Target, a DUF4351 domain-containing protein from Cyanophyceae (possibly a single domain of it): MRESVIYQDIRESGKAQGREEGRREEAVSLILRLLNRRLGEISSTLSQQIQELSLEQLETLGEALLDFTSLTDLTTWLSEIET

Starting binder, a nanobody numbered sequentially rather than by an antibody scheme: QVQLQESGGGLVMTGGSLRLSCAVSGRTYRISAIAWFRQAPGKEREFVSGMKWFGGSTYSADSVKDRFTISRDKTKNTVYLQMNSLKPEDTAVYYCAAGRSYSTEISPSEFGYDYWGQGTQVTVSS

Here is the predicted structure of the unmutated complex.
Amino acid sequence: MRESVIYQDIRESGKAQGREEGRREEAVSLILRLLNRRLGEISSTLSQQIQELSLEQLETLGEALLDFTSLTDLTTWLSEIET
Amino acid sequence: QVQLQESGGGLVMTGGSLRLSCAVSGRTYRISAIAWFRQAPGKEREFVSGMKWFGGSTYSADSVKDRFTISRDKTKNTVYLQMNSLKPEDTAVYYCAAGRSYSTEISPSEFGYDYWGQGTQVTVSS
């Protein structure tokens, strides 16, 4: 018995989660580069907060950052996802 | 999933001032722009003034740009319309509206906004 239905389900779930995490990590990398171009170097604390965002939140941040004019806009945006 | 509620309307004399408020709640990190519109009896709803939710840029209709100022209090998620030098032709129901937009510009079209308040009446008497 090479594989059971349960084993195949676990393996396919792990592959899907890996692809989703990969897309999220690519989004983090892009967003951090874009923020650096728009606002300059951001603190390690803010970078860590951005690295913990979901893919949906990262995509929303990518749209919003085009409007940012200061670091305060980023910190305000981050505070609005917590409420 | 954004809720808007206007307040601050009322009766004011020509030349007077009034400040409208729009309380914004819900998933505000998704909003890109917010604007005030107005509708006088028998007329179509028209754009008054708008701003980007982040970054702070503003745009006002020519008829009000020297008299009305839009602003935002980020600590209360409240948007204001300061109306000075009021005229009888400013009499209308004033609405706040919010939208998500992929454009960096503030839309003067009511169809660019997804969420609307119920409106607040402003009446300017002679």

The site is mostly helical and rich in acids, with target E56, E63, D67, D73 and E80 alongside the hydrophobic L66, F68, W77 and I81. The starting binder, which is the first running best, meets it with its CDR loops and part of its framework. Every structure and effect on binding described here is computed, not measured.

## Trial 1: G55->R

Binder G55, in CDR2, grazes target D67, T69 and D73. Would G55->R be a gain or a loss for binding?

Prediction: A large loss. The variant has no reliable binding pose. Arginine might seem to suit the nearby acids, but there may be too little room for it.

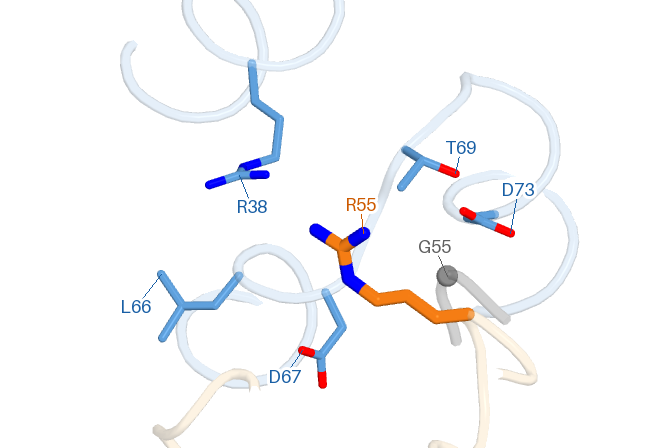
G55->R, with the old residue in gray, the new one in orange, and target residues including D67, T69 and D73 in blue. These views use one predicted model apiece and draw its polar contacts as dashes; the text goes by what most predictions agree on, which may be fewer bonds.

## Trial 2: K52->L/F54->L/T104->V

In CDR2, binder K52 forms a salt bridge with target D67, and binder F54 rests against target F68, T76, W77 and E80. CDR3's T104 brushes target D67. Would K52->L/F54->L/T104->V hurt binding?

Prediction: Yes, it is expected to hurt badly. The binder cannot be placed with confidence. Losing the charge pair or the aromatic ring could be responsible, but the effects are not separated.

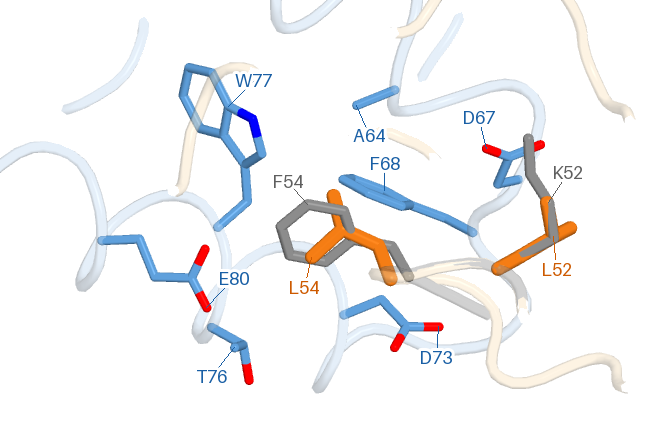
K52->L/F54->L, overlaid on the earlier design's pose, near target D67, F68 and W77.

## Trial 3: G55->I

Binder G55 lies at the edge of contact with target D67, T69 and D73. True or false: G55->I would boost affinity.

Prediction: False; modelled affinity falls sharply. No dependable pose emerges. A branched hydrophobic side chain may crowd this polar patch or restrict the loop's backbone.

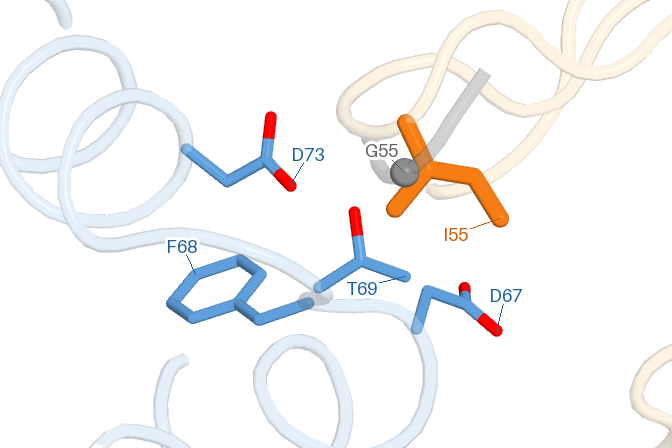
G55->I beside target D67, F68, T69 and D73.

## Trial 4: T28->S/Y29->R/G55->M

In CDR1, binder T28 hydrogen-bonds to target E80. Binder Y29 lies against target T60, W77, E80 and I81 and hydrogen-bonds to E56, while binder G55 skims target D67, T69 and D73. Claim: the T28->S/Y29->R/G55->M variant and the running best bind about equally. True or false?

Prediction: False; the variant should bind far worse. Its pose is uncertain. Removing the tyrosine ring and replacing the glycine are both plausible causes.

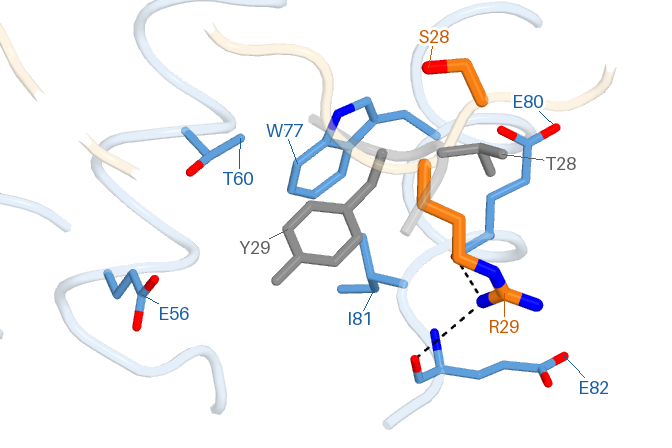
T28->S/Y29->R near target E56, W77, E80 and I81.

## Trial 5: R30->E

Binder R30, in CDR1, forms a salt bridge with target E56. Would R30->E be a gain or a loss?

Prediction: Neither one, so the starting design remains the running best. The glutamate puts a like charge near target E56, and binder Y29 loses its hydrogen bond to that residue. These polar links to E56 apparently contribute little.

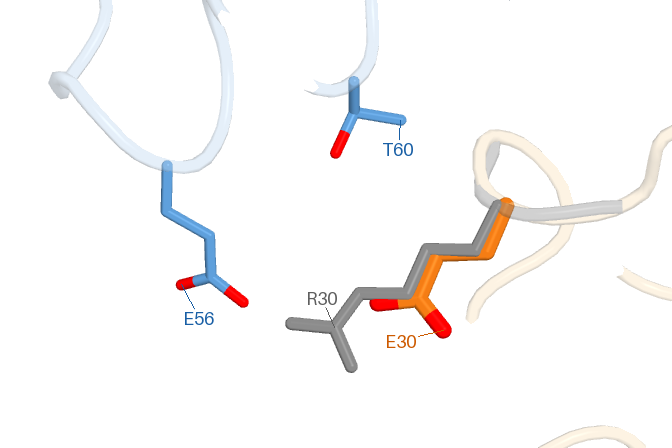
R30->E beside target E56 and T60.

## Trial 6: S32->N/K52->R/G55->R

Target D67 pairs with binder K52 and is lightly touched by binder G55 and CDR1's S32. Would S32->N/K52->R/G55->R hurt how the binder sticks?

Prediction: Yes, it is predicted to hurt. The variant finds no convincing pose. Binder position 52 stays positive, so the lost glycine is a reasonable suspect, though the drop is smaller than with G55->R alone.

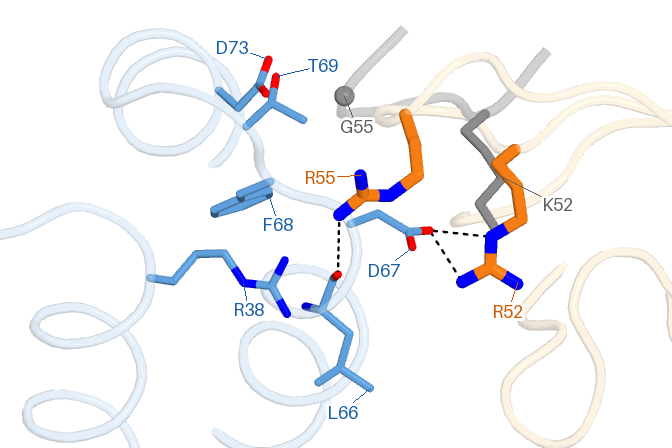
K52->R/G55->R near target D67, T69 and D73.

## Trial 7: G55->Q

Binder G55 makes only glancing contact with target D67, T69 and D73. True or false: the polar, uncharged G55->Q would raise affinity.

Prediction: False; computed affinity drops steeply. The pose is again unresolved. Charged, hydrophobic and neutral polar replacements all fail, suggesting that glycine's small size or backbone freedom is what matters.

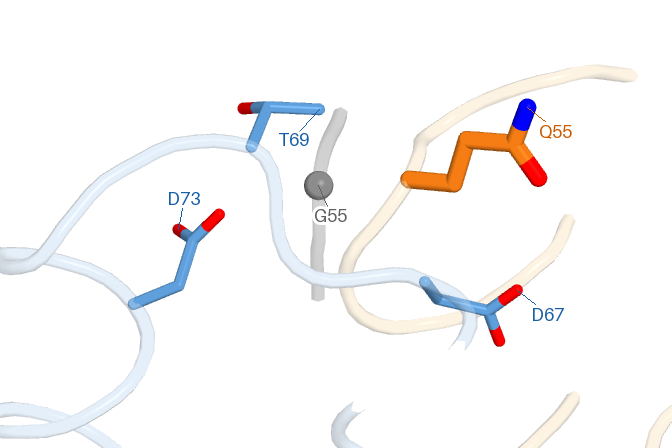
G55->Q beside target D67, T69 and D73.

## Trial 8: K52->Q

Binder K52 leans on target D67 and pairs with its charge. Claim: the K52->Q variant binds about as well as the running best. True or false?

Prediction: False; it is expected to bind worse. No trustworthy pose results. Glutamine can hydrogen-bond but cannot form a salt bridge, so the positive charge probably matters here.

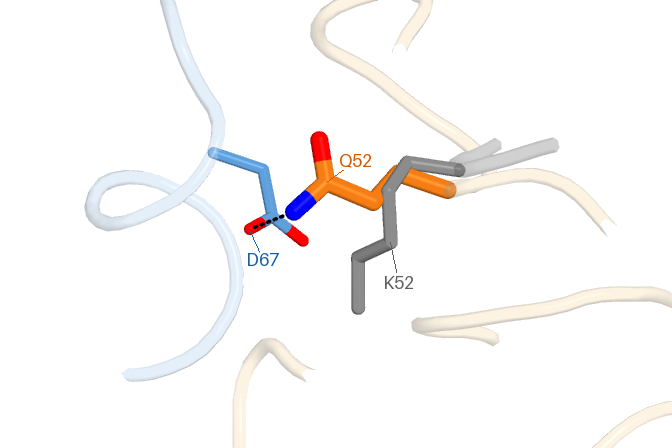
K52->Q beside target D67.

## Trial 9: R100->V

Binder R100, in CDR3, makes a salt bridge with target E63. Would R100->V be a gain or a loss for binding?

Prediction: A gain, and the variant becomes the running best. Valine makes no lasting target contact, while binder F54 trades its packing against target E80 for D73. Removing the long arginine may let the loops settle differently, but the contacts offer no clear explanation.

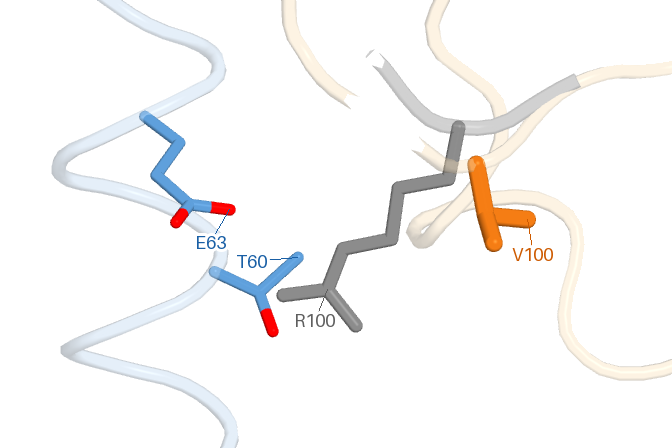
R100->V near target T60 and E63.

## Trial 10: Y102->K

Binder Y102, in CDR3, now rests on target E63 and A64. Would Y102->K weaken the binder's hold?

Prediction: Yes, it should weaken it greatly. The variant cannot be reliably positioned. A flexible positive side chain seems a poor substitute for the ring's broad surface, even beside an acid.

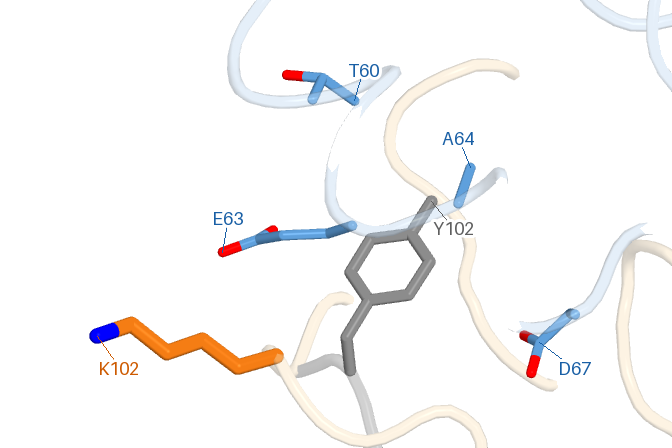
Y102->K, overlaid on the earlier design's pose, near target E63, A64 and D67.

## Trial 11: Y102->F

Binder Y102 sits against target E63 and A64. True or false: Y102->F, which removes only the hydroxyl, would boost affinity.

Prediction: False; modelled affinity goes down. The ring still meets target E63 but leaves A64, and binder T104 picks up contact with target L66. The hydroxyl may help seat the ring on this polar surface.

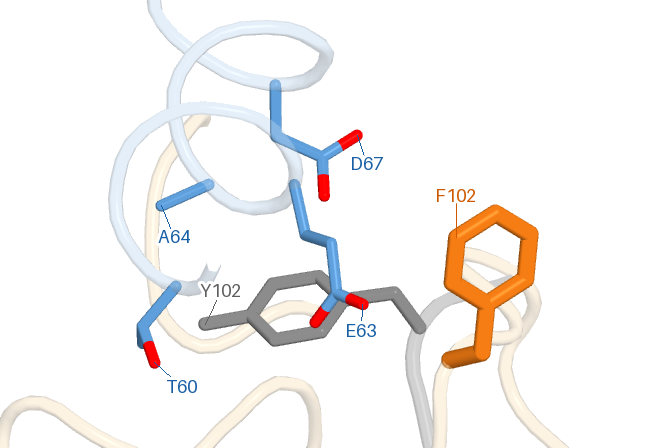
Y102->F beside target E63, A64 and D67.

## Trial 12: T28->A

Binder T28 donates a hydrogen bond to target E80. Claim: the T28->A variant and the running best bind about equally. True or false?

Prediction: False; the variant should bind better, and it is carried forward. Alanine nestles against target E80. Binder R27 gains a salt bridge to target E56, binder Y29 packs against that same acid, and binder F54 reaches target D67. A smaller side chain may let CDR1 fit more closely.

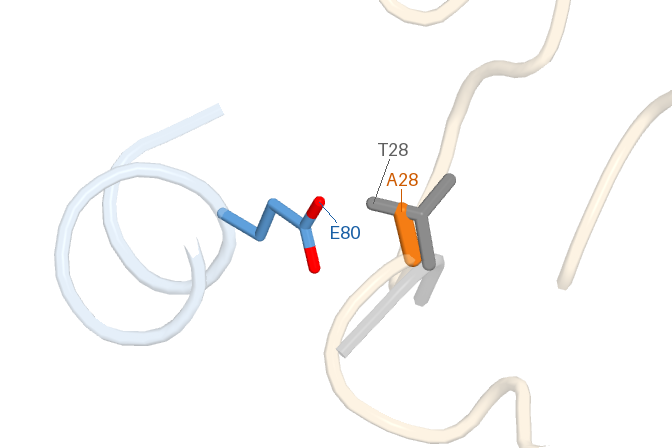
T28->A beside target E80.

## Trial 13: G26->L/Y29->H/R30->H

Binder Y29 now spans target E56, Q57, T60, W77, E80 and I81. Also in CDR1, G26 brushes target T83, and binder R30 grazes target E56 and T60. Would G26->L/Y29->H/R30->H be a gain or a loss?

Prediction: A large loss. Binder H29 keeps target W77, E80 and I81 but gives up E56, Q57 and T60. Binder L26 makes no stable contact, H30 only skims target T60, and binder R27 loses its salt bridge. The smaller ring at position 29 is a likely contributor, though it is not tested alone.

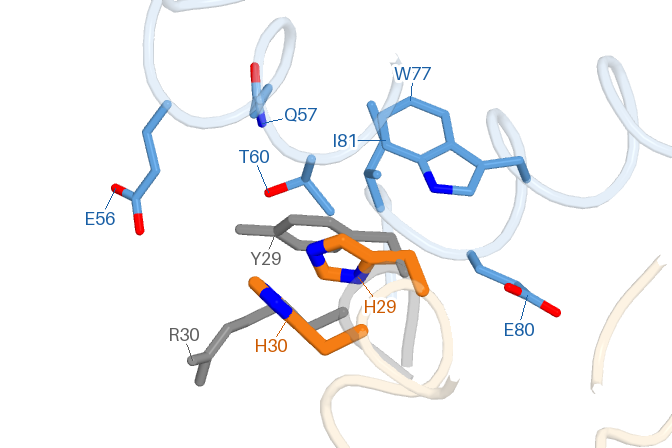
Y29->H/R30->H near target E56, T60, W77 and I81.

## Trial 14: R27->K

Binder R27, in CDR1, forms a salt bridge with target E56. Would R27->K hurt binding?

Prediction: No, it should actually help, making this the running best. Lysine gives up the bridge and only brushes target T83. The contacts do not explain the improvement.

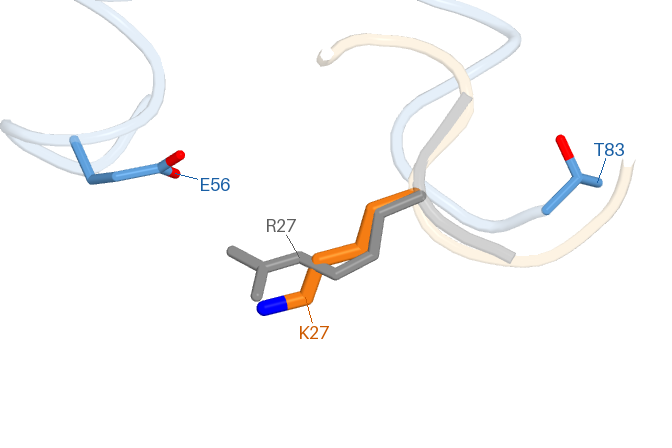
R27->K with target E56 and T83.

## Trial 15: Y29->W/E105->T/G112->D

Binder Y29 covers the patch around target W77 and hydrogen-bonds to target E56. CDR3's E105 and G112 have no persistent target contact. True or false: Y29->W/E105->T/G112->D would boost affinity.

Prediction: False; computed affinity stays about level, and the mutations are not kept. Tryptophan covers the same patch and retains the backbone hydrogen bond to target W77, but loses the bond to E56. Binder T105 and D112 stay off the target. A large aromatic ring may be enough at position 29.

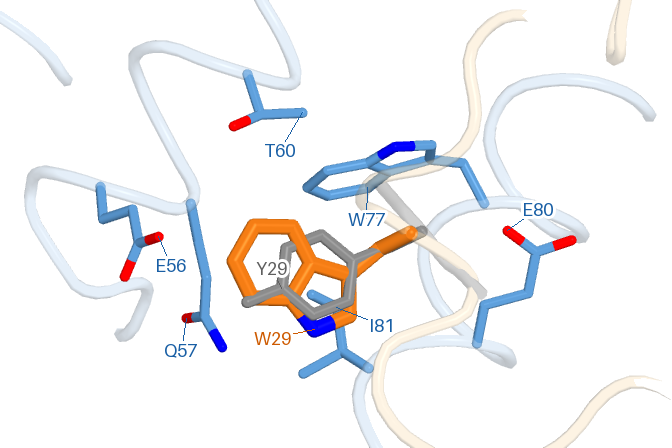
Y29->W among target E56, T60, W77 and I81.

## Trial 16: Y29->D/R30->K/Y102->H

Binder Y29 lies across the patch around target W77, binder R30 skims target E56 and T60, and binder Y102 meets target E63 and A64. Claim: the Y29->D/R30->K/Y102->H variant matches the running best in binding. True or false?

Prediction: False; it is expected to bind far worse. Binder D29 keeps the backbone hydrogen bond but packs against only target W77 and I81, and binder H102 retains only target E63. Binder K30 gains a salt bridge to target E56 and contact with T60. Lost aromatic packing and an added acid on this acidic surface probably outweigh those gains.

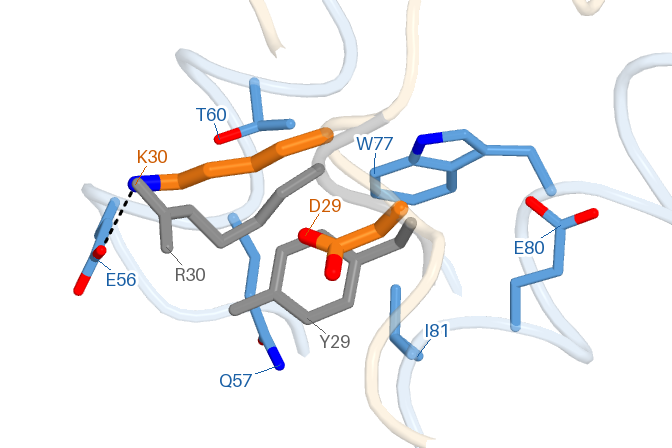
Y29->D/R30->K near target E56, T60, W77 and I81.

## Trial 17: Y29->R

Binder Y29 contacts target E56, Q57, T60, W77, E80 and I81. Would Y29->R alone be a gain or a loss?

Prediction: A large loss. Arginine manages only a hydrogen bond to the backbone of target E80. Binder A28 and F54 also lose their packing against target E80 and D67, respectively. The aromatic ring appears to anchor more than its own loop.

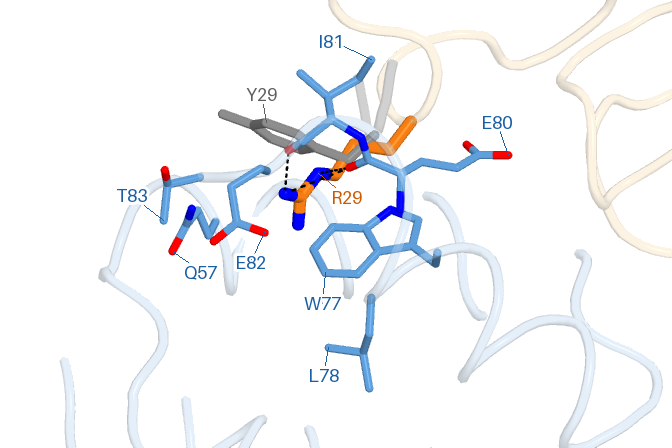
Y29->R near target Q57, W77, E80 and I81.

## Trial 18: Y29->W/G99->S/E105->T

Binder Y29 occupies the patch around target W77, while CDR3's G99 and E105 make no sustained target contact. Would Y29->W/G99->S/E105->T hurt binding?

Prediction: No, it should help, and the variant becomes the running best. Binder W29 keeps the packing and the backbone hydrogen bond, while S99 and T105 stay off the target. Binder Y102 leaves target A64, settles against L66 and D67, and hydrogen-bonds to D67. Unlike trial 15, this variant has G99->S and lacks G112->D. Serine may reshape CDR3, but no variant isolates its effect.

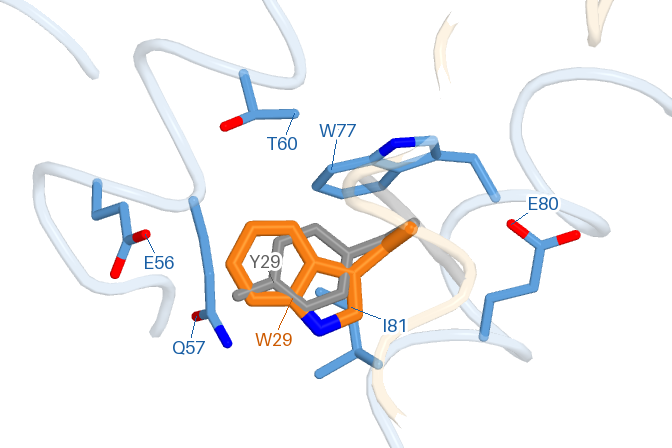
Y29->W among target E56, Q57, T60, W77, E80 and I81.

## The overall best

The best design carries R27->K/T28->A/Y29->W/G99->S/R100->V/E105->T. It is predicted to bind far better than the start, and its interface is modelled with confidence.

Its sequence: QVQLQESGGGLVMTGGSLRLSCAVSGKAWRISAIAWFRQAPGKEREFVSGMKWFGGSTYSADSVKDRFTISRDKTKNTVYLQMNSLKPEDTAVYYCAASVSYSTTISPSEFGYDYWGQGTQVTVSS

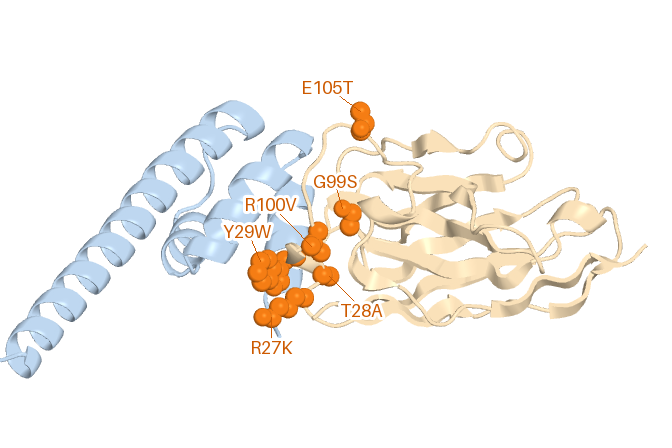
The whole final complex, with the target pale blue, the binder pale orange and the side chains that differ from the start as orange spheres.

## What does this target want from a binder?

The predictions favor broad aromatic packing supported by well-placed positive charges. Binder position 29 suits tyrosine or tryptophan, spread across target T60, W77, E80 and I81. Position 102 prefers tyrosine, against target E63, L66 and D67. Binder F54 covers the area around target F68, T76 and W77, although it is never changed alone. Alanine is favored over threonine at binder position 28, as is lysine over arginine at 27 and valine over arginine at 100.

Among the charge pairs, binder K52 with target D67 has the best support. Binder R72 and K74 pair with target E80 and D73, respectively, and binder W53 hydrogen-bonds to target E80, but these go untested.

The predictions argue against replacing binder G55, neutralizing K52, dropping the hydroxyl of Y102, or exchanging the rings at 29 and 102 for charged side chains. Acidic as this site is, added positive charge is not expected to make up for lost fit.